How can an antibody grip a surface where oily and charged groups sit side by side? The site on this FeoA-like domain-containing ferrous iron transport protein from Staphylococcaceae presents exposed phenylalanines, a proline and a strand backbone open to hydrogen bonding, with arginines and lysines nearby. A binder has to cover the nonpolar parts without burying a charge that lacks a partner.

Target sequence: MVHAANAEKGLTYKITSINFENTMLAHRLSALGFTIGSKIKVRQKFFMKGPCTLEMNGQCIGIRHCDACKIMLEQADA

Starting antibody Fv: VH: QVQLVQSGAEVKKPGSSVKVSCKASGYTFTKYNINWVRQAPGQGLEWMGEIDPDDDVTYYNEKFKAKATITADKSTSTAYMELSSLRSEDTAVYYCARMPNGGRNDKDYWGQGTTVTVSS VL: DIQMTQSPSSLSASVGDRVTITCRASQDIEEFLNWYQQKPGKAPKLLIYYADRLESGVPSRFSGSGSGTDFTFTISSLQPEDIATYFCQQRFLTPYTFGGGTKVEIK

Modelled complex:
């Protein structure tokens, strides 16, 4: 099972589900286009088991580890 | 012994362009993004953009997107920023920086800054 | 773009004083906030990252706190070598905006 917290940096993934309990964060991500079916990359991790940076369409957003674990992914074809 | 060494000060006429270099040493160039930050005389810091040298993907502050072109050359471990159509308000110190990338004991490194002066 | 409002713009304090600087973000940036020190004629230097984590080699008199929109940077006992301008920067969402800076002087 691949999620944003264990995804390999630099590979392209497609979001298959987002399971946030924090509805405000969910709305912010949706407004930025981070939705089911969107292609994303993990660009940066700040520290071990810490937050990471997700990228889509030239926009980057920081995601806490606990939230990243709730963004389910499948690897997109090369 | 991580180092970022920038090219020297430039005095330019309005309408011209300038290309600032940022030579990296002491680390694997492709593992860290290079950020560009500007500081006008007596003013604060502005983030201009960054490049991932691994795949050359760049992110720009929209304010500077028409002004600046950020590139990298893996073979020389050098990042570049070219400023076009220079105006007097482009007079500033321009820094390149390698920000922490999430590793243990990871820290920031900055170039010494490049002063670009635009005057007629 | 996320605006970072930093206050005060300048302050003077005596050696040994507790110094407090604040940053307010126009949007929730969680803990994605860094604090930098810049001495005259020098490049900035990172002191605090992720709101409250002390960078390696930075003296323990420096600290940070806050989350969401309101952040505080503290020097517990001001030293002569702390004369500098201090900046916050959010790294939650590009563009990674800085606060306007706080110039700290010894009176």
């Amino acid at each position: 099972m691949v999620h944003a917290a264990n995804a390999e940096k630099g590979l392209t993934y497609k979001i298959t589900s987002i399971n946030f309990e924090n509805t405000m964060l969910a709305h912010r991500l949706s407004a930025l286009g981070f939705t089911i079916g969107s292609k994303i990359k993990v660009r940066q991790k700040f520290f071990m088991k810490g937050p990471c940076t997700l990228e889509m369409n030239g926009q980057c957003i920081g995601i806490r580890h606990c939230d990243a674990c709730k963004i389910m992914l499948e690897q997109a074809d090369a | 012994q991580v180092q970022l060494v920038q090219s020297g000060a430039e005095v330019k006429k309005p309408g011209s362009s300038v290309k600032v270099s940022c030579k990296a040493s002491g680390y694997t160039f492709t593992k860290y993004n290079i950020n560009w930050v500007r500081q006008a005389p007596g003013q604060g810091l502005e983030w201009m953009g960054e490049i991932d040298p691994d795949d050359d993907v760049t992110y720009y502050n929209e304010k500077f997107k028409a002004k600046a072109t950020i590139t990298a050359d893996k073979s020389t471990s050098t990042a570049y920023m070219e400023l076009s159509s220079l105006r007097s308000e482009d007079t500033a110190v321009y820094y390149c920086a390698r920000m922490p990338n999430g590793g243990r004991n990871d820290k920031d490194y900055w170039g010494q800054g490049t002063t670009v002066t635009v005057s007629s | 773009d996320i605006q970072m409002t930093q206050s005060p713009s300048s302050l003077s304090a005596s050696v040994g004083d507790r110094v407090t600087i604040t940053c307010r973000a126009s949007q929730d940036i969680e803990e994605f906030l860094n604090w930098y020190q810049q001495k005259p004629g020098k490049a900035p230097k990172l002191l605090i990252y992720y709101a409250d984590r002390l960078e390696s080699g930075v003296p323990s008199r420096f600290s940070g706190s806050g989350s969401g929109t309101d952040f505080t940077f503290t020097i517990s006992s001001l030293q002569p070598e702390d004369i500098a301008t201090y900046f916050c920067q959010q790294r939650f969402l590009t563009p990674y905006t800085f606060g306007g800076g706080t110039k700290v002087e010894i009176k």

All structures and changes in binding here are computed predictions, unconfirmed by measurement. H: and L: mark the binder's heavy and light chains, and residues without a prefix belong to the target. Numbering runs sequentially along each chain rather than following an antibody scheme. Each round starts from the parent sequence, the best design so far.

## Round 1: L:Y50

Should the L:Y50->H variant be considered a downgrade from the parent sequence? No, it is predicted to be essentially a lateral move, and the parent stays.

L:Y50, in CDR-L2, rests against F47 and P51, whereas the smaller histidine finds no lasting partner. Elsewhere, H:Y59 gains a hydrogen bond to E55, which may offset the loss.

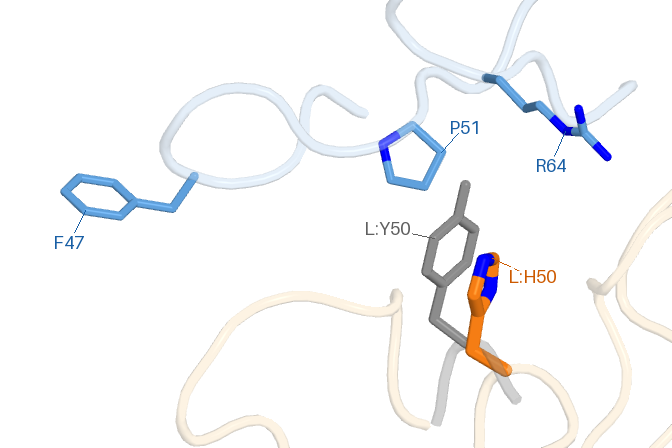
L:Y50->H near F47, P51 and R64, with the old side chain in gray, the new one in orange and target residues in blue. Here and below, any dashes link polar atoms that lie close in one sampled model; the discussion ignores those that don't recur across predictions.

## Round 2: H:R104

After H:R104->H, how well does this binder bind? The prediction is about as well as before, so the substitution is not kept.

The CDR-H3 arginine only grazes M48, and histidine similarly grazes F46 and M48, while L:F32 picks up contact with R64. Neither side chain seems to contribute much here.

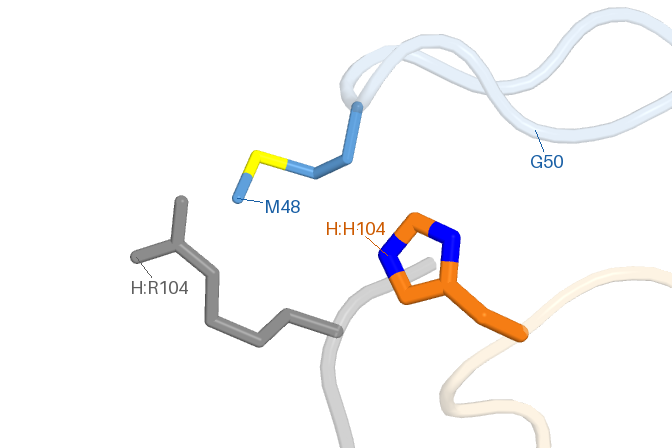
H:R104->H beside M48 and G50, with the old binder laid onto the new pose.

## Round 3: L:E30 and L:Y49

True or false: with L:E30->A and L:Y49->I, the binder no longer binds as well as its parent? False; predicted binding is about the same, and the parent stays.

Alanine removes a negative charge near the like-charged D67 but gives up most of the glutamate's packing against R64. Isoleucine loses the framework tyrosine's contact with F47. Meanwhile, L:E31 settles against R64 and H:Y59 hydrogen-bonds to E55, so gains and losses may cancel.

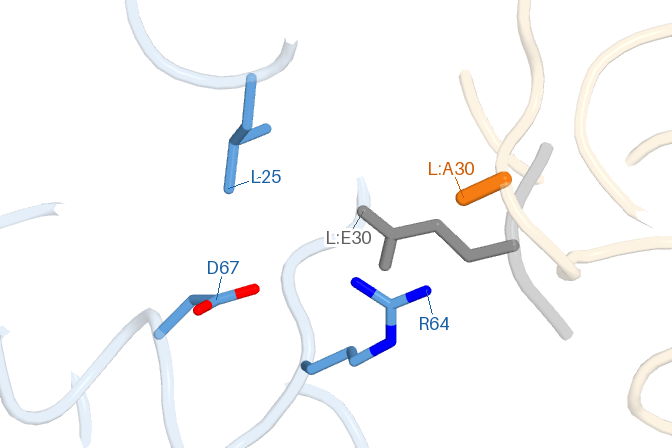
L:E30->A with L25, R64 and D67.

## Round 4: H:E50 and L:E30

How does the variant with H:E50->Q and L:E30->Q stack up against its parent? It comes out ahead in predicted binding and becomes the parent sequence.

Glutamine is about the size of glutamate but uncharged. In CDR-L1, it keeps the packing against R64 without facing D67 with a like charge. In CDR-H2, H:Q50 brushes C60, where glutamate had no lasting contact. H:Y59 shifts to Q59, losing its R43 hydrogen bond and its packing with E55 and C60. Relief of repulsion is a plausible cause, though neither substitution can be credited alone.

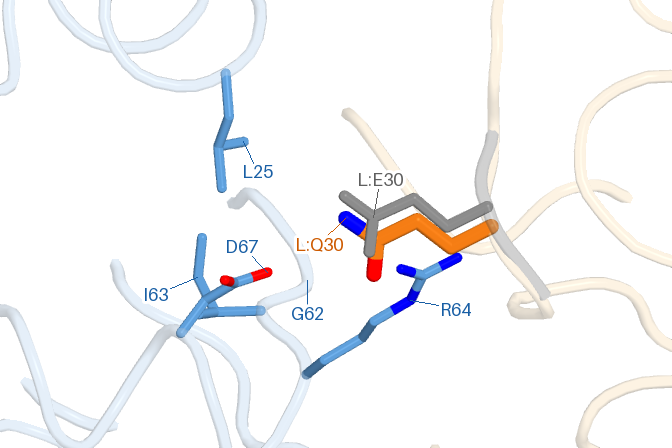
L:E30->Q among L25, G62, I63, R64 and D67.

## Round 5: H:Y59, H:G102 and L:T94

Do H:Y59->T, H:G102->Y and L:T94->W together amount to a downgrade? Yes, a large one is predicted, and all are discarded.

H:T59 loses the tyrosine's contacts with G58 and Q59, while H:Y102 reaches F46 from a position with no stable contact in this parent. In CDR-L3, tryptophan spreads over E55, G58, Q59 and C60 but lacks the threonine's hydrogen bonds to the C60 backbone. L:L93 also leaves L32 and Q59. Added bulk may be a poor exchange for backbone pairing, although the three effects cannot be separated.

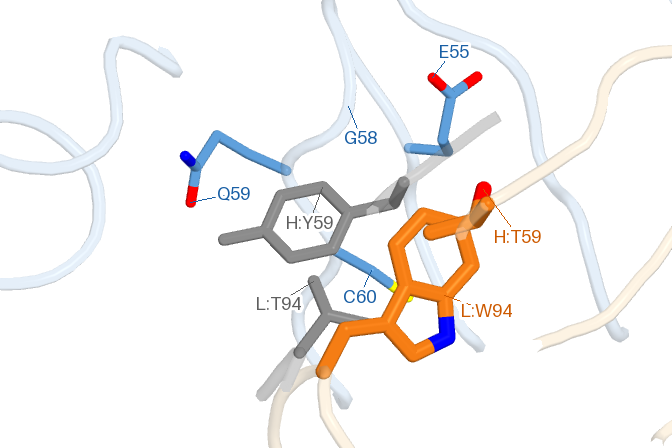
L:T94->W and H:Y59->T with E55, G58, Q59 and C60.

## Round 6: H:Y59 and H:R104

How well does the binder bind after H:Y59->W and H:R104->L? It is expected to do about as well as before, leaving the parent in place.

Tryptophan lies against R43, E55, Q59 and C60, where tyrosine met G58 and Q59. Leucine drops the arginine's faint contacts with F46, F47 and M48. A broader footprint evidently need not improve the prediction.

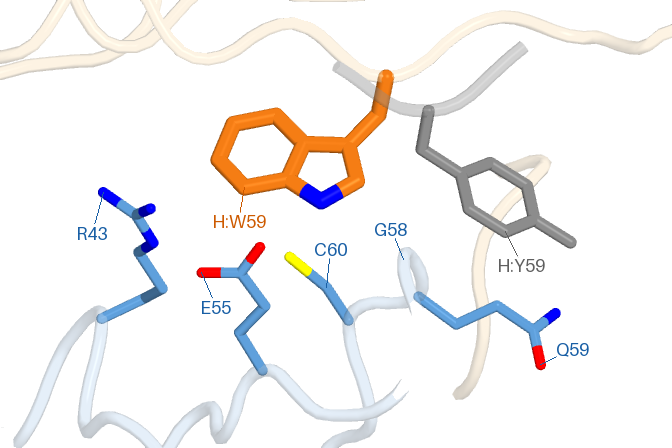
H:Y59->W with R43, E55, G58, Q59 and C60.

## Round 7: H:R104

True or false: H:R104->D leaves the binder weaker than its parent? False; modelled binding is about equal, and the parent stays.

Reversing the charge replaces those faint contacts with a salt bridge to K9. H:D52 gains a bridge to K41, but H:D55 loses its bridge to R43 and H:K31 its backbone hydrogen bond to K9. The polar contacts appear to reshuffle without net benefit.

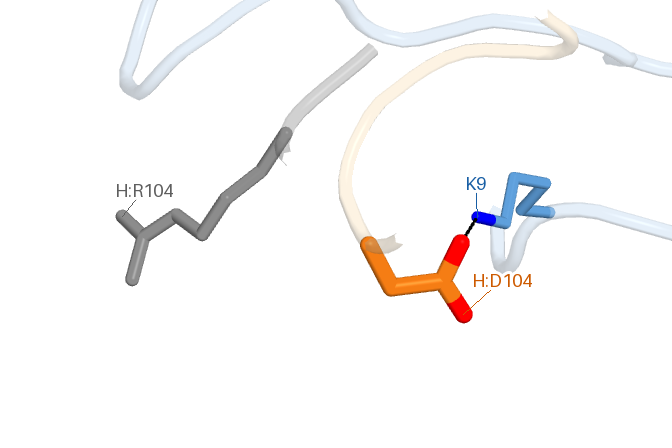
H:R104->D and K9, with the old binder laid onto the new pose.

## Round 8: H:D55, H:G102 and L:E31

Where does a variant with H:D55->Y, H:G102->K and L:E31->D stand against the parent? It falls far behind in predicted binding and is dropped.

In the parent, H:D55 forms salt bridges with K41 and R43, and L:E31 forms one with R64. The variant cannot be placed reliably on the target, so its contacts are unknown. Removing one acid, shortening another and adding a lysine could each suit this basic surface poorly.

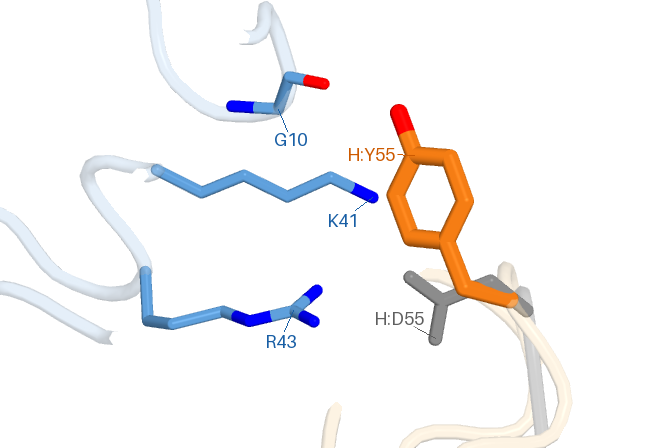
H:D55->Y near G10, K41 and R43, with the variant laid onto the earlier design's pose.

## Round 9: H:G102 and L:F92

Should we count H:G102->P with L:F92->L as a downgrade? Yes, predicted binding falls, and the parent stays.

Leucine preserves the phenylalanine's contacts with R28, I61 and G62, including the backbone hydrogen bond to G62. Proline only skims P51 and T53, while H:N101 loses Q44 and L:Q27 loses its hydrogen bond to R28. Replacing flexible glycine with proline may distort CDR-H3, or leucine may fill its space less well.

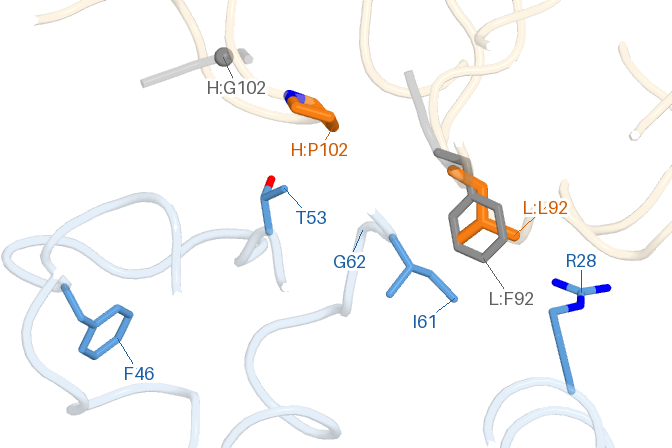
L:F92->L and H:G102->P with R28, F46, T53, I61 and G62.

## Round 10: H:D55, H:D106 and L:F32

After H:D55->T, H:D106->S and L:F32->L, how well does it bind? Much less well, according to the prediction, so none is carried forward.

Neutral threonine cannot keep the salt bridges to K41 and R43 and merely brushes K41. Leucine still covers P51 and G62 but misses I63, which the ring reached. H:S106 adds only a glancing contact with F46. Lost charge pairing and thinner packing are both likely contributors.

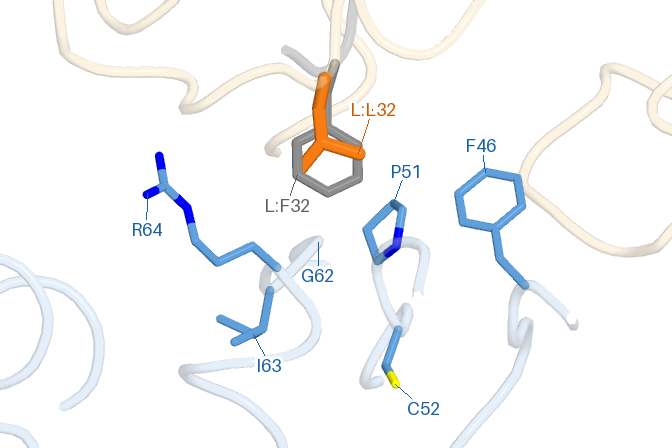
L:F32->L with F46, P51, G62, I63 and R64.

## Round 11: H:Y59

True or false: with H:Y59->A, the binder no longer binds as well as its parent? False; it is predicted to bind better and becomes the parent sequence.

Tyrosine lay against G58 and Q59, while alanine scarcely reaches G58. Elsewhere, H:G102 gains a backbone hydrogen bond with F47, so trimming the ring may let the loops settle differently. Smaller is not a proven rule: alongside other substitutions, tryptophan here came out level and threonine far behind.

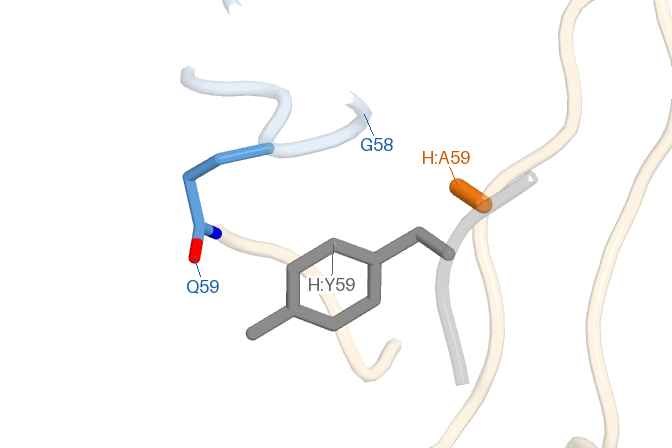
H:Y59->A beside G58 and Q59.

## Round 12: H:R104 and L:Y96

How does H:R104->H with L:Y96->W compare with the parent? It trails in computed binding and is set aside.

Tryptophan presses against T53 and C60, which tyrosine only grazed, while histidine loosens the contact that arginine makes with F47 in this parent. The H:G102 bond to F47 and the L:F92 packing against G62 disappear. Since histidine was neutral in round 2, crowding by tryptophan is the likelier cause, though the parent has changed since then.

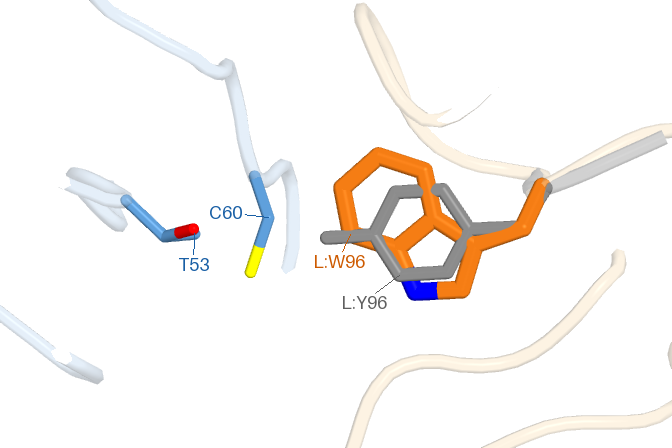
L:Y96->W beside T53 and C60.

## Round 13: L:F92 and L:L93

Is the variant with L:F92->L and L:L93->A a downgrade? Yes, a steep one in predicted binding, so the parent stays.

L:L92 keeps R28 and G62 but loses I61. Alanine gives up the packing of L:L93 against L32, Q59 and I61, and the L:E31 salt bridge to R64 also goes. The backbone bond to G62 survives, suggesting that it is not enough without nonpolar cover around I61.

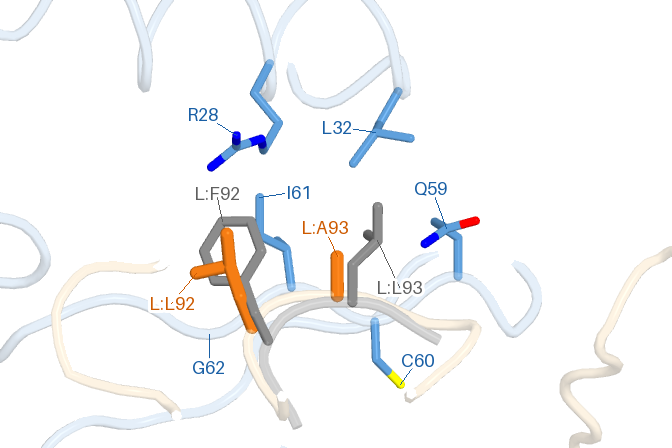
L:F92->L and L:L93->A with R28, L32, Q59, C60, I61 and G62.

## Round 14: H:K31, L:F32 and L:L93

How well does the binder hold on after H:K31->L, L:F32->E and L:L93->I? It is predicted to bind far less well, and the set is dropped.

Glutamate loses I63 and puts a charge against P51 and G62, where the phenyl ring sat. Isoleucine keeps L32 and I61 but loses Q59, and H:L31 grazes K9 as lysine did. The cost of stripping water from an unpaired carboxylate is a reasonable suspect, though it is not tested alone.

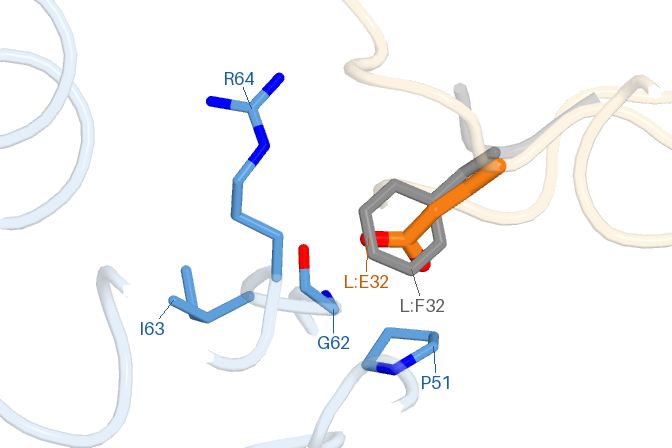
L:F32->E with P51, G62, I63 and R64.

## Round 15: H:T58, H:R104 and H:D108

True or false: with H:T58->V, H:R104->D and H:D108->E, the binder falls short of its parent? False; predicted binding improves, and all three are kept.

Valine skims G58 as threonine did, H:D104 gives up the arginine's contact with F47, and neither H:D108 nor H:E108 engages the target steadily. These local contacts do not explain the gain. Elsewhere, H:N33 hydrogen-bonds to the R43 backbone, H:D52 leans on R43 and H:N101 meets K9, while H:G102 loses its bond to F47. The benefit may be indirect, and H:R104->D alone was neutral in an earlier parent.

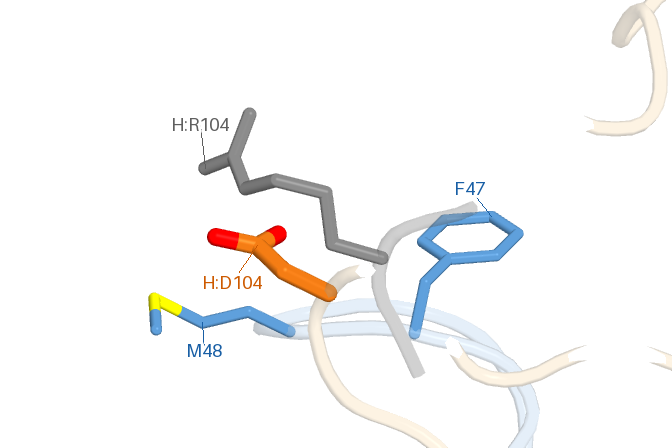
H:R104->D near F47 and M48.

## What this target asks of a binder

The best design overall comes from round 15 and is predicted to bind far better than the start. It carries H:E50->Q, H:T58->V, H:Y59->A, H:R104->D, H:D108->E and L:E30->Q.

Final sequence: VH: QVQLVQSGAEVKKPGSSVKVSCKASGYTFTKYNINWVRQAPGQGLEWMGQIDPDDDVVAYNEKFKAKATITADKSTSTAYMELSSLRSEDTAVYYCARMPNGGDNDKEYWGQGTTVTVSS VL: DIQMTQSPSSLSASVGDRVTITCRASQDIQEFLNWYQQKPGKAPKLLIYYADRLESGVPSRFSGSGSGTDFTFTISSLQPEDIATYFCQQRFLTPYTFGGGTKVEIK

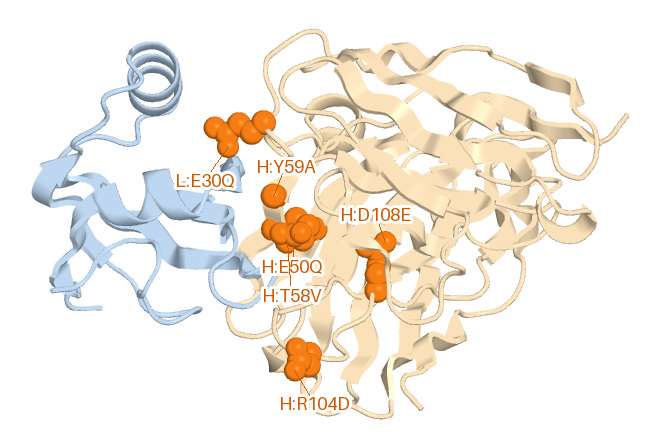
The whole final complex, with the target in pale blue, the binder in pale orange and side chains that differ from the start as orange spheres.

The predictions favor a nonpolar light-chain core, with an aromatic L:F32 over P51, G62 and I63, and bulky L:F92 and L:L93 around I61. L:F92 and the small, polar L:T94 pair with the backbone at G62 and C60. Around this core, acids meet the target's bases: H:D52 pairs with K9 and R43, H:D55 with K41 and R43, and L:E31 with R64.

They also favor alanine in place of H:Y59 and, taken together, neutral H:Q50 and L:Q30, while H:R104 tolerates varied replacements. With the caution that most evidence comes from combined substitutions, they argue against shrinking or charging the nonpolar core, removing paired acids, and putting tryptophan into CDR-L3 beside C60.